# Minibinder interface review: a Eubacteriales LPD protein

A glycine sits within a helix at this binding site, leaving a gap among its larger neighbours. The target is the large polyvalent protein-associated domain-containing protein from Eubacteriales, and the binder is a 78-residue minibinder with two helices. All structures and binding effects described here come from computation, not measurement.

Target sequence: MEDEMDSRRLQELYPIMARRLQPYVEEVCTRLEYPGSMMYDEYPDRLSLLRQAKSVWEEARAQENFEEPEPKWEQLQDLIGVLLLQEMLRRRKKNRSGWR

Starting binder: DMEEIILLAKFALRIAKILIKLIKRAKKSKDKKEKKRKTEIAIAVADFLRQIAKNIKEAVIDEVKRQARKAGGEDDDD

## The binder's two helices

After replacing L with R at position 7 and I with T at position 41, the binder is predicted to bind more loosely than the starting design. Both replacements trade a hydrophobic side chain for a more polar one. Neither design can be placed reliably on the target, so contacts offer no explanation.

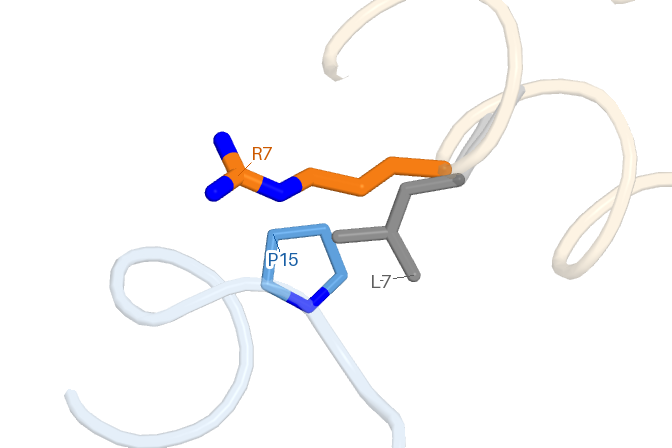
L to R at position 7 near target P15, with the old binder laid onto the new pose, the old side chain gray, the new one orange and the target blue. These views use one predicted model apiece and draw its polar contacts as dashes; the description keeps to bonds found in a majority of the models.

The mutant with R to V at position 14 and F to T at position 48 is set against the start, and its predicted binding is inferior. Each helix receives a β-branched residue, which may cost helical stability, but the binding mode is too uncertain to say more.

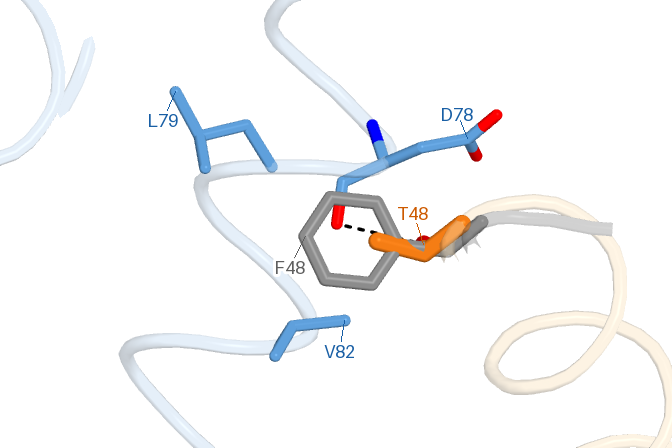
F to T at position 48 near target D78, L79 and V82, with the old binder laid onto the new pose.

With I to L at position 15 and I to S at position 41, the modelled complex seems more loosely bound. One replacement reshapes a hydrophobic side chain and the other removes one. Their effects cannot be separated, and the placement remains unresolved.

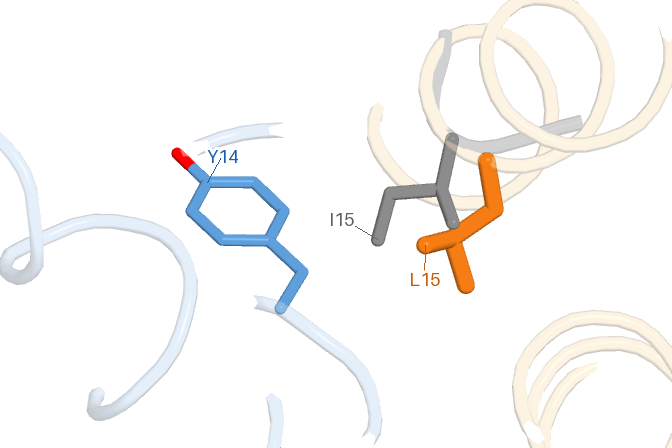
I to L at position 15 near target Y14, with the old binder laid onto the new pose.

After F to L at position 48 alone, the binder is expected to bind more loosely. Leucine keeps the position hydrophobic, so the ring's size or shape may matter, although there is no dependable pose to check this against. The start remains the best design so far.

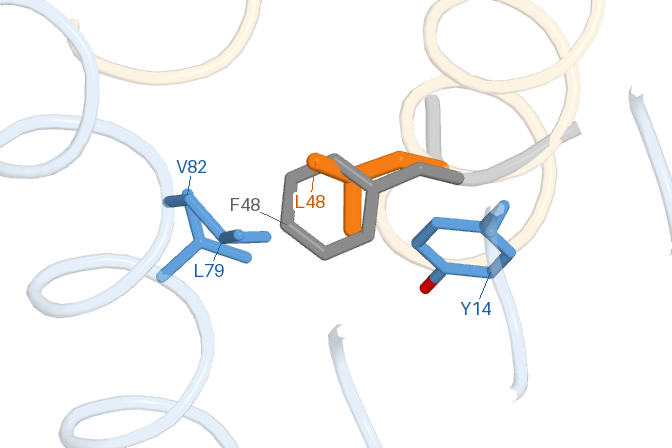
F to L at position 48 near target Y14, L79 and V82, with the old binder laid onto the new pose.

## The binder's N-terminus

The mutant with D to S at position 1 is compared with the start, and its predicted binding is superior. The binder now has a well-defined placement, with its S1 grazing target E42, P44 and R92. Such light contact suggests that the benefit comes from removing a negative charge near target E42. This becomes the best design so far.

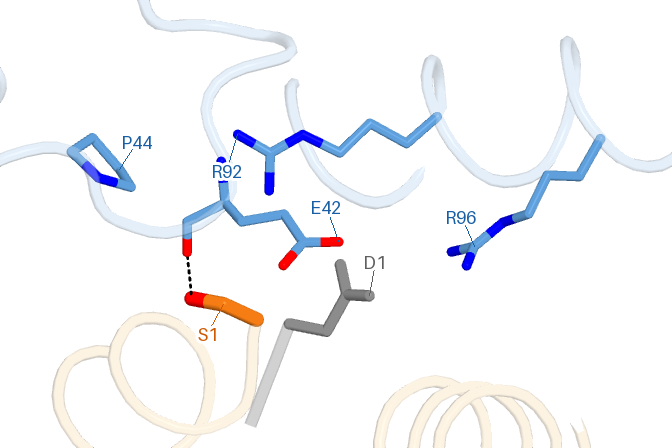
D to S at position 1, with target E42, P44, R92 and R96.

## Around target P15 and L85

With K to S at position 21 and I to Y at position 41, the modelled complex seems far more loosely bound. Beforehand, binder K21 only brushes target Q11, while binder I41 rests against target E12 and P15. The mutant has no reliable placement, perhaps because tyrosine is too bulky for that spot.

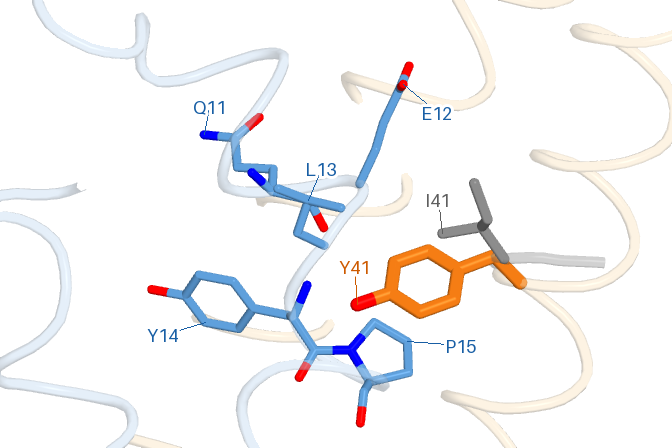
I to Y at position 41 near target Q11, E12, Y14 and P15, with the mutant laid onto the earlier pose.

After L to Q at position 7 and I to H at position 41, the binder is predicted to bind far more loosely. Binder L7 had lain against target L85, and binder I41 against target E12 and P15. With polar groups at both positions, the pose becomes uncertain. Lost hydrophobic packing is a plausible cause, and neither of these two mutants is kept.

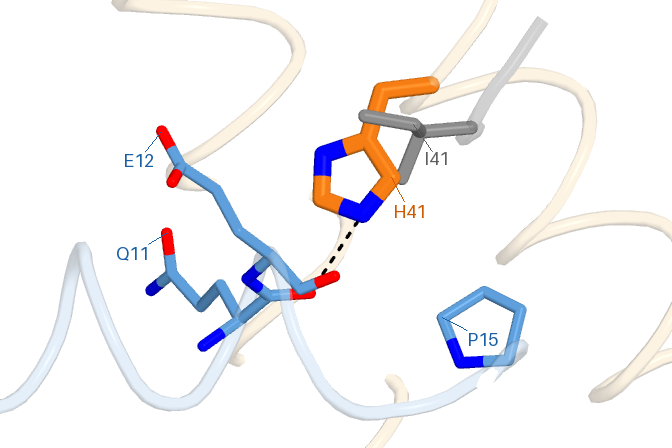
I to H at position 41, with target Q11, E12 and P15.

## The surface over target G81

The mutant with F to M at position 11 is set against the best design so far, and its predicted binding is indistinguishable. Both side chains cover target D78, G81, V82 and L85, so flexible methionine apparently fills the space over the glycine as well as the ring does. Elsewhere, binder I15 gains target D78, binder L22 loses target E12, and binder K10 no longer lies near the like-charged target R46. The replacement is not kept.

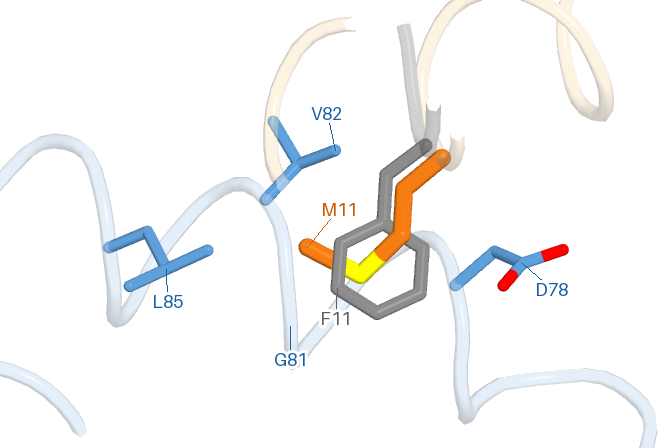
F to M at position 11, with target D78, G81, V82 and L85.

With F to I at position 11 and I to M at position 15, the modelled complex seems far more loosely bound. Binder F11 had covered the glycine patch and binder I15 had met target Y14 and V82, whereas the mutant cannot be placed with confidence. Isoleucine may be too short to reach in, though the second replacement could also contribute.

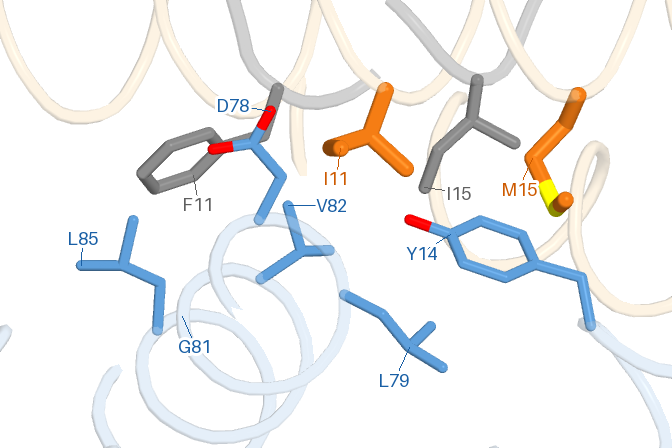
F to I at position 11 and I to M at position 15, with target Y14, D78, G81, V82 and L85.

After E to R at position 3 and F to V at position 11, the binder is expected to bind far more loosely. The pose is again unresolved. Binder E3 had no lasting contact with the target, so suspicion falls on the short, branched valine replacing the ring over target G81, without excluding the charge reversal.

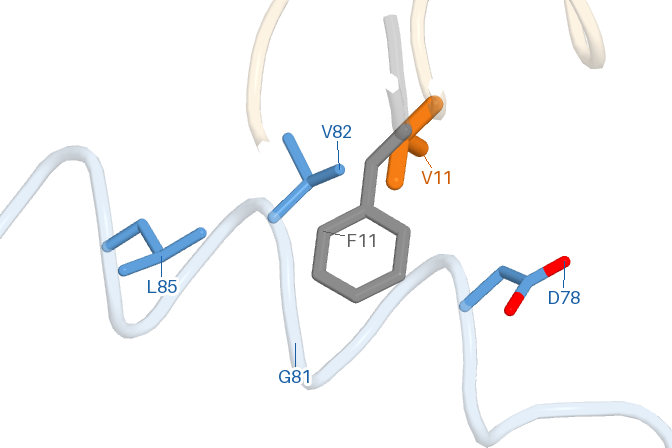
F to V at position 11, with target D78, G81, V82 and L85.

The mutant with F to M at position 11 and I to V at position 52 is weighed against the best design so far, and its predicted binding is superior. Binder M11 keeps the glycine patch, and binder V52 meets target V82 and Q86 as isoleucine did. Binder L7 gains target R46 and binder I15 gains target D78. A like-charge approach between binder K10 and target R46 disappears, while one between binder E34 and target E12 appears.

Since methionine alone changes little, the smaller valine appears to make the difference, at least in this pairing. The contacts do not show why. Both replacements are carried forward.

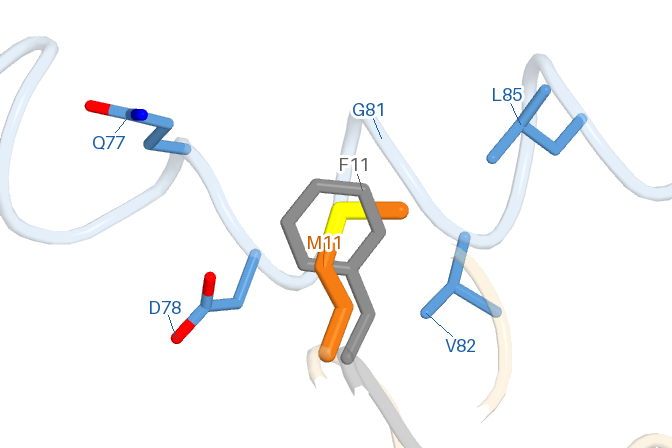
F to M at position 11, with target Q77, D78, G81, V82 and L85.

## The margins near target P44 and Q86

With S to N at position 1 and Q to F at position 51, the modelled complex seems far more loosely bound. Binder S1 had only skimmed target E42, P44 and R92, and binder Q51 had only skimmed target Q86. These faint contacts do not explain why the mutant loses a dependable pose, and it is set aside.

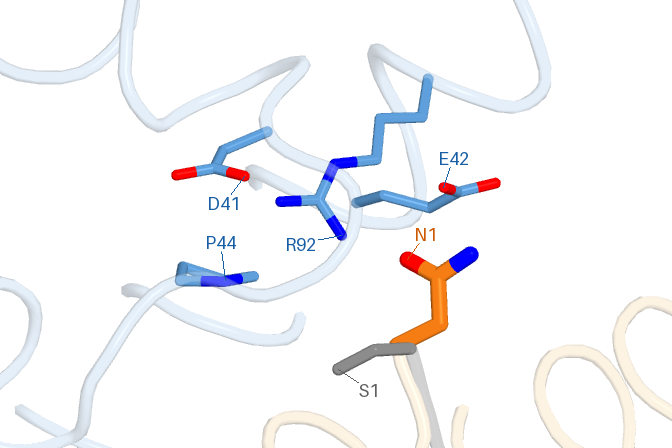
S to N at position 1 near target D41, E42, P44 and R92, with the mutant laid onto the earlier pose.

## The patch at target Y14 and P15

After I to L at position 15 and V to F at position 45, the binder is predicted to bind far tighter. Binder L15 retains target Y14, D78 and V82 and adds L79. Binder F45 spans target Y14 and P15, where valine reached only the proline. Binder F48 exchanges target V82 for A18, binder E34 is no longer close to target E12, and binder R66 loses its packing against target E42.

Fuller hydrophobic packing around the tyrosine is a reasonable explanation, but neither replacement is tested alone, and leucine at 15 also appears in an earlier, poorer mutant. Both are carried forward.

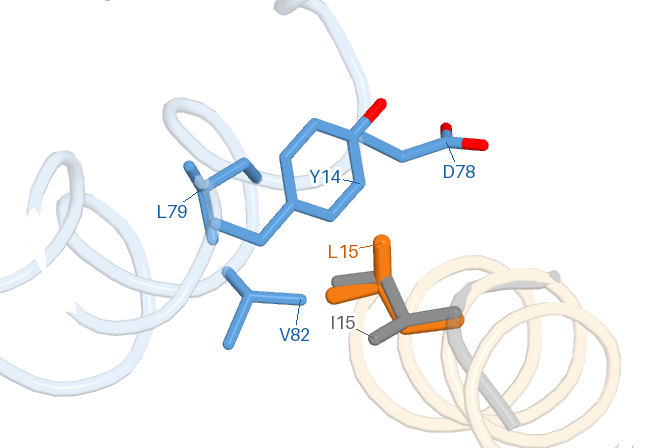
I to L at position 15, with target Y14, D78, L79 and V82.

The mutant with I to H at position 41 and R to Q at position 66 is set against this new best, and its predicted binding is inferior. Histidine merely grazes target E12, P15 and I16, where isoleucine sat firmly on the first two. Glutamine ends a like-charge approach to target R96 but gives up the salt bridge to target E42. Either loss could be responsible, and neither replacement stays.

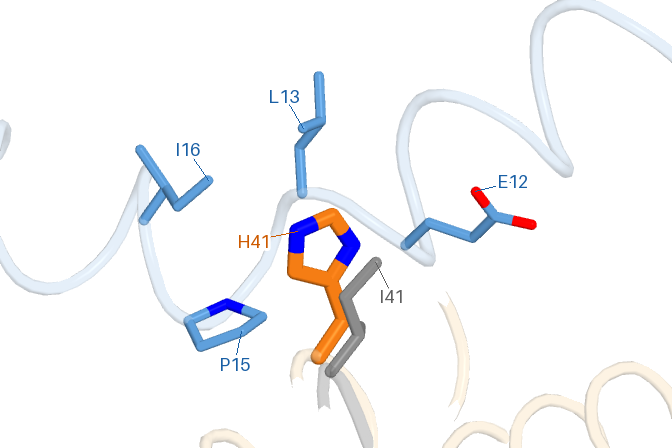
I to H at position 41, with target E12, L13, P15 and I16.

## From target L85 to R92 and K93

With L to F at position 8 and M to F at position 11, the modelled complex seems just as tightly bound. Binder F8 adds target L89 to V82, L85 and Q86, and position 11 keeps its partners. Binder S1 also gains packing against target Y43, and binder N55 against target Q86. The wider contact brings no clear benefit, so the mutant is not adopted.

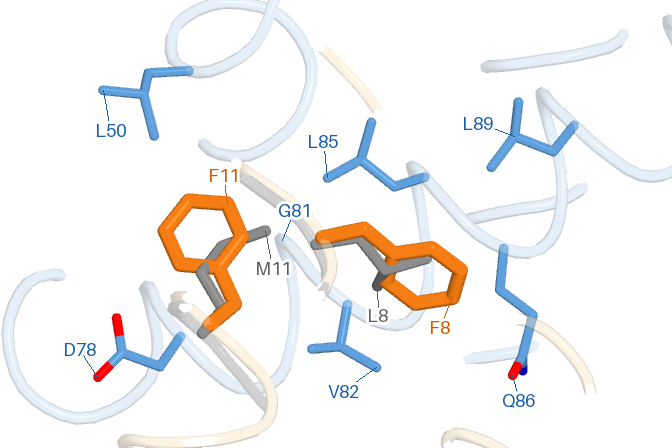
L to F at position 8 and M to F at position 11, with target G81, V82, L85, Q86 and L89.

After S to I at position 1 and E to Y at position 58, the binder is expected to bind more loosely. Isoleucine leans on target R92, which serine only brushed, while tyrosine loses glutamate's light contact with target K93. Removing an acid near that lysine, or adding hydrophobic groups at a charged edge, may account for the result. Both are dropped.

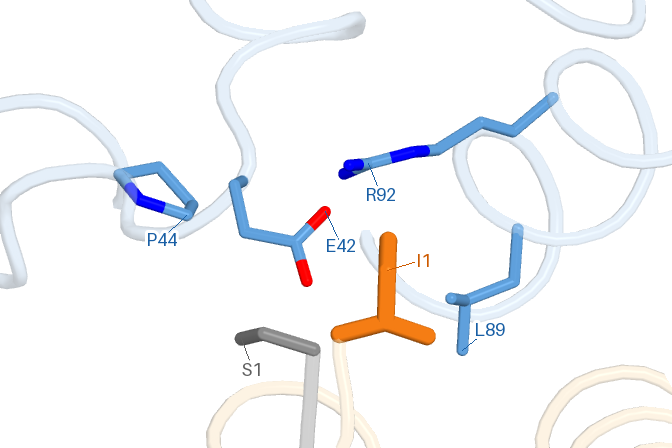
S to I at position 1, with target E42, P44, L89 and R92.

The mutant with E to D at position 4 is compared with the best design so far, and its predicted binding is indistinguishable. The shorter acid no longer reaches target P44 but keeps the contact with target L85 and the salt bridge to target R92, suggesting that the extra length is dispensable. Binder E4 stays.

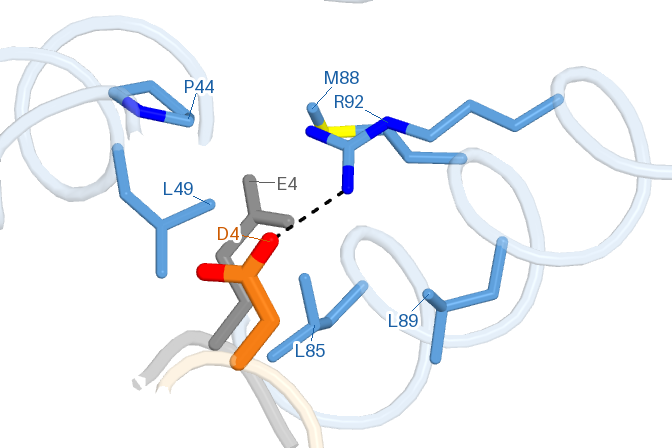
E to D at position 4, with target P44, L85, M88, L89 and R92.

## The whole interface

The best design overall carries D to S at position 1, F to M at 11, I to L at 15, V to F at 45 and I to V at 52. It is predicted to bind far better than the start.

Final binder: SMEEIILLAKMALRLAKILIKLIKRAKKSKDKKEKKRKTEIAIAFADFLRQVAKNIKEAVIDEVKRQARKAGGEDDDD

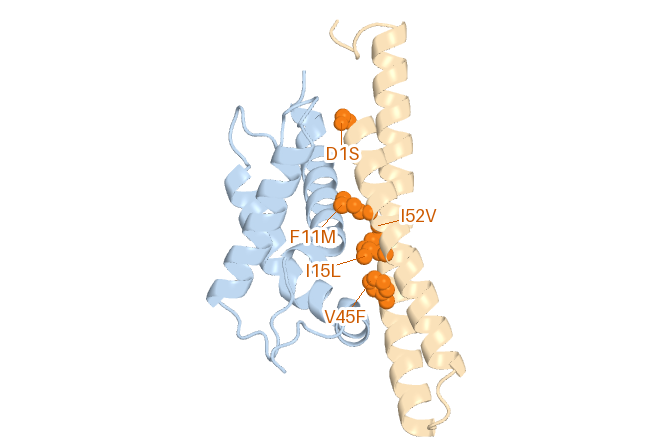
The final complex, with the target pale blue, the binder pale orange and the side chains that differ from the start as orange spheres.

The predictions favor a hydrophobic face drawn from both binder helices. Binder L7, L8, M11 and V52 cover the target helix around G81, V82 and L85. Binder L15, I18, I41, A44 and F45 gather around target Y14 and P15, and binder F48 meets target A18, L79 and L83. The favored side chains are methionine or phenylalanine at 11, leucine or phenylalanine at 8, leucine at 15 together with phenylalanine at 45, isoleucine at 41, phenylalanine at 48 and valine at 52.

Around that face, the models favor serine at position 1 and complementary charges: an acid at 4 for target R92, and binder R14, R37, D62 and R66 for target D78, E12, K93 and E42 respectively. Binder R25 and N55 add hydrogen bonds to target Q11 and Q86, though most of these polar pairs are not tested individually. The predictions argue against smaller residues at 48 and, on the evidence of paired replacements only, against β-branched residues at 11, polar residues at 7, and polar or aromatic residues at 41.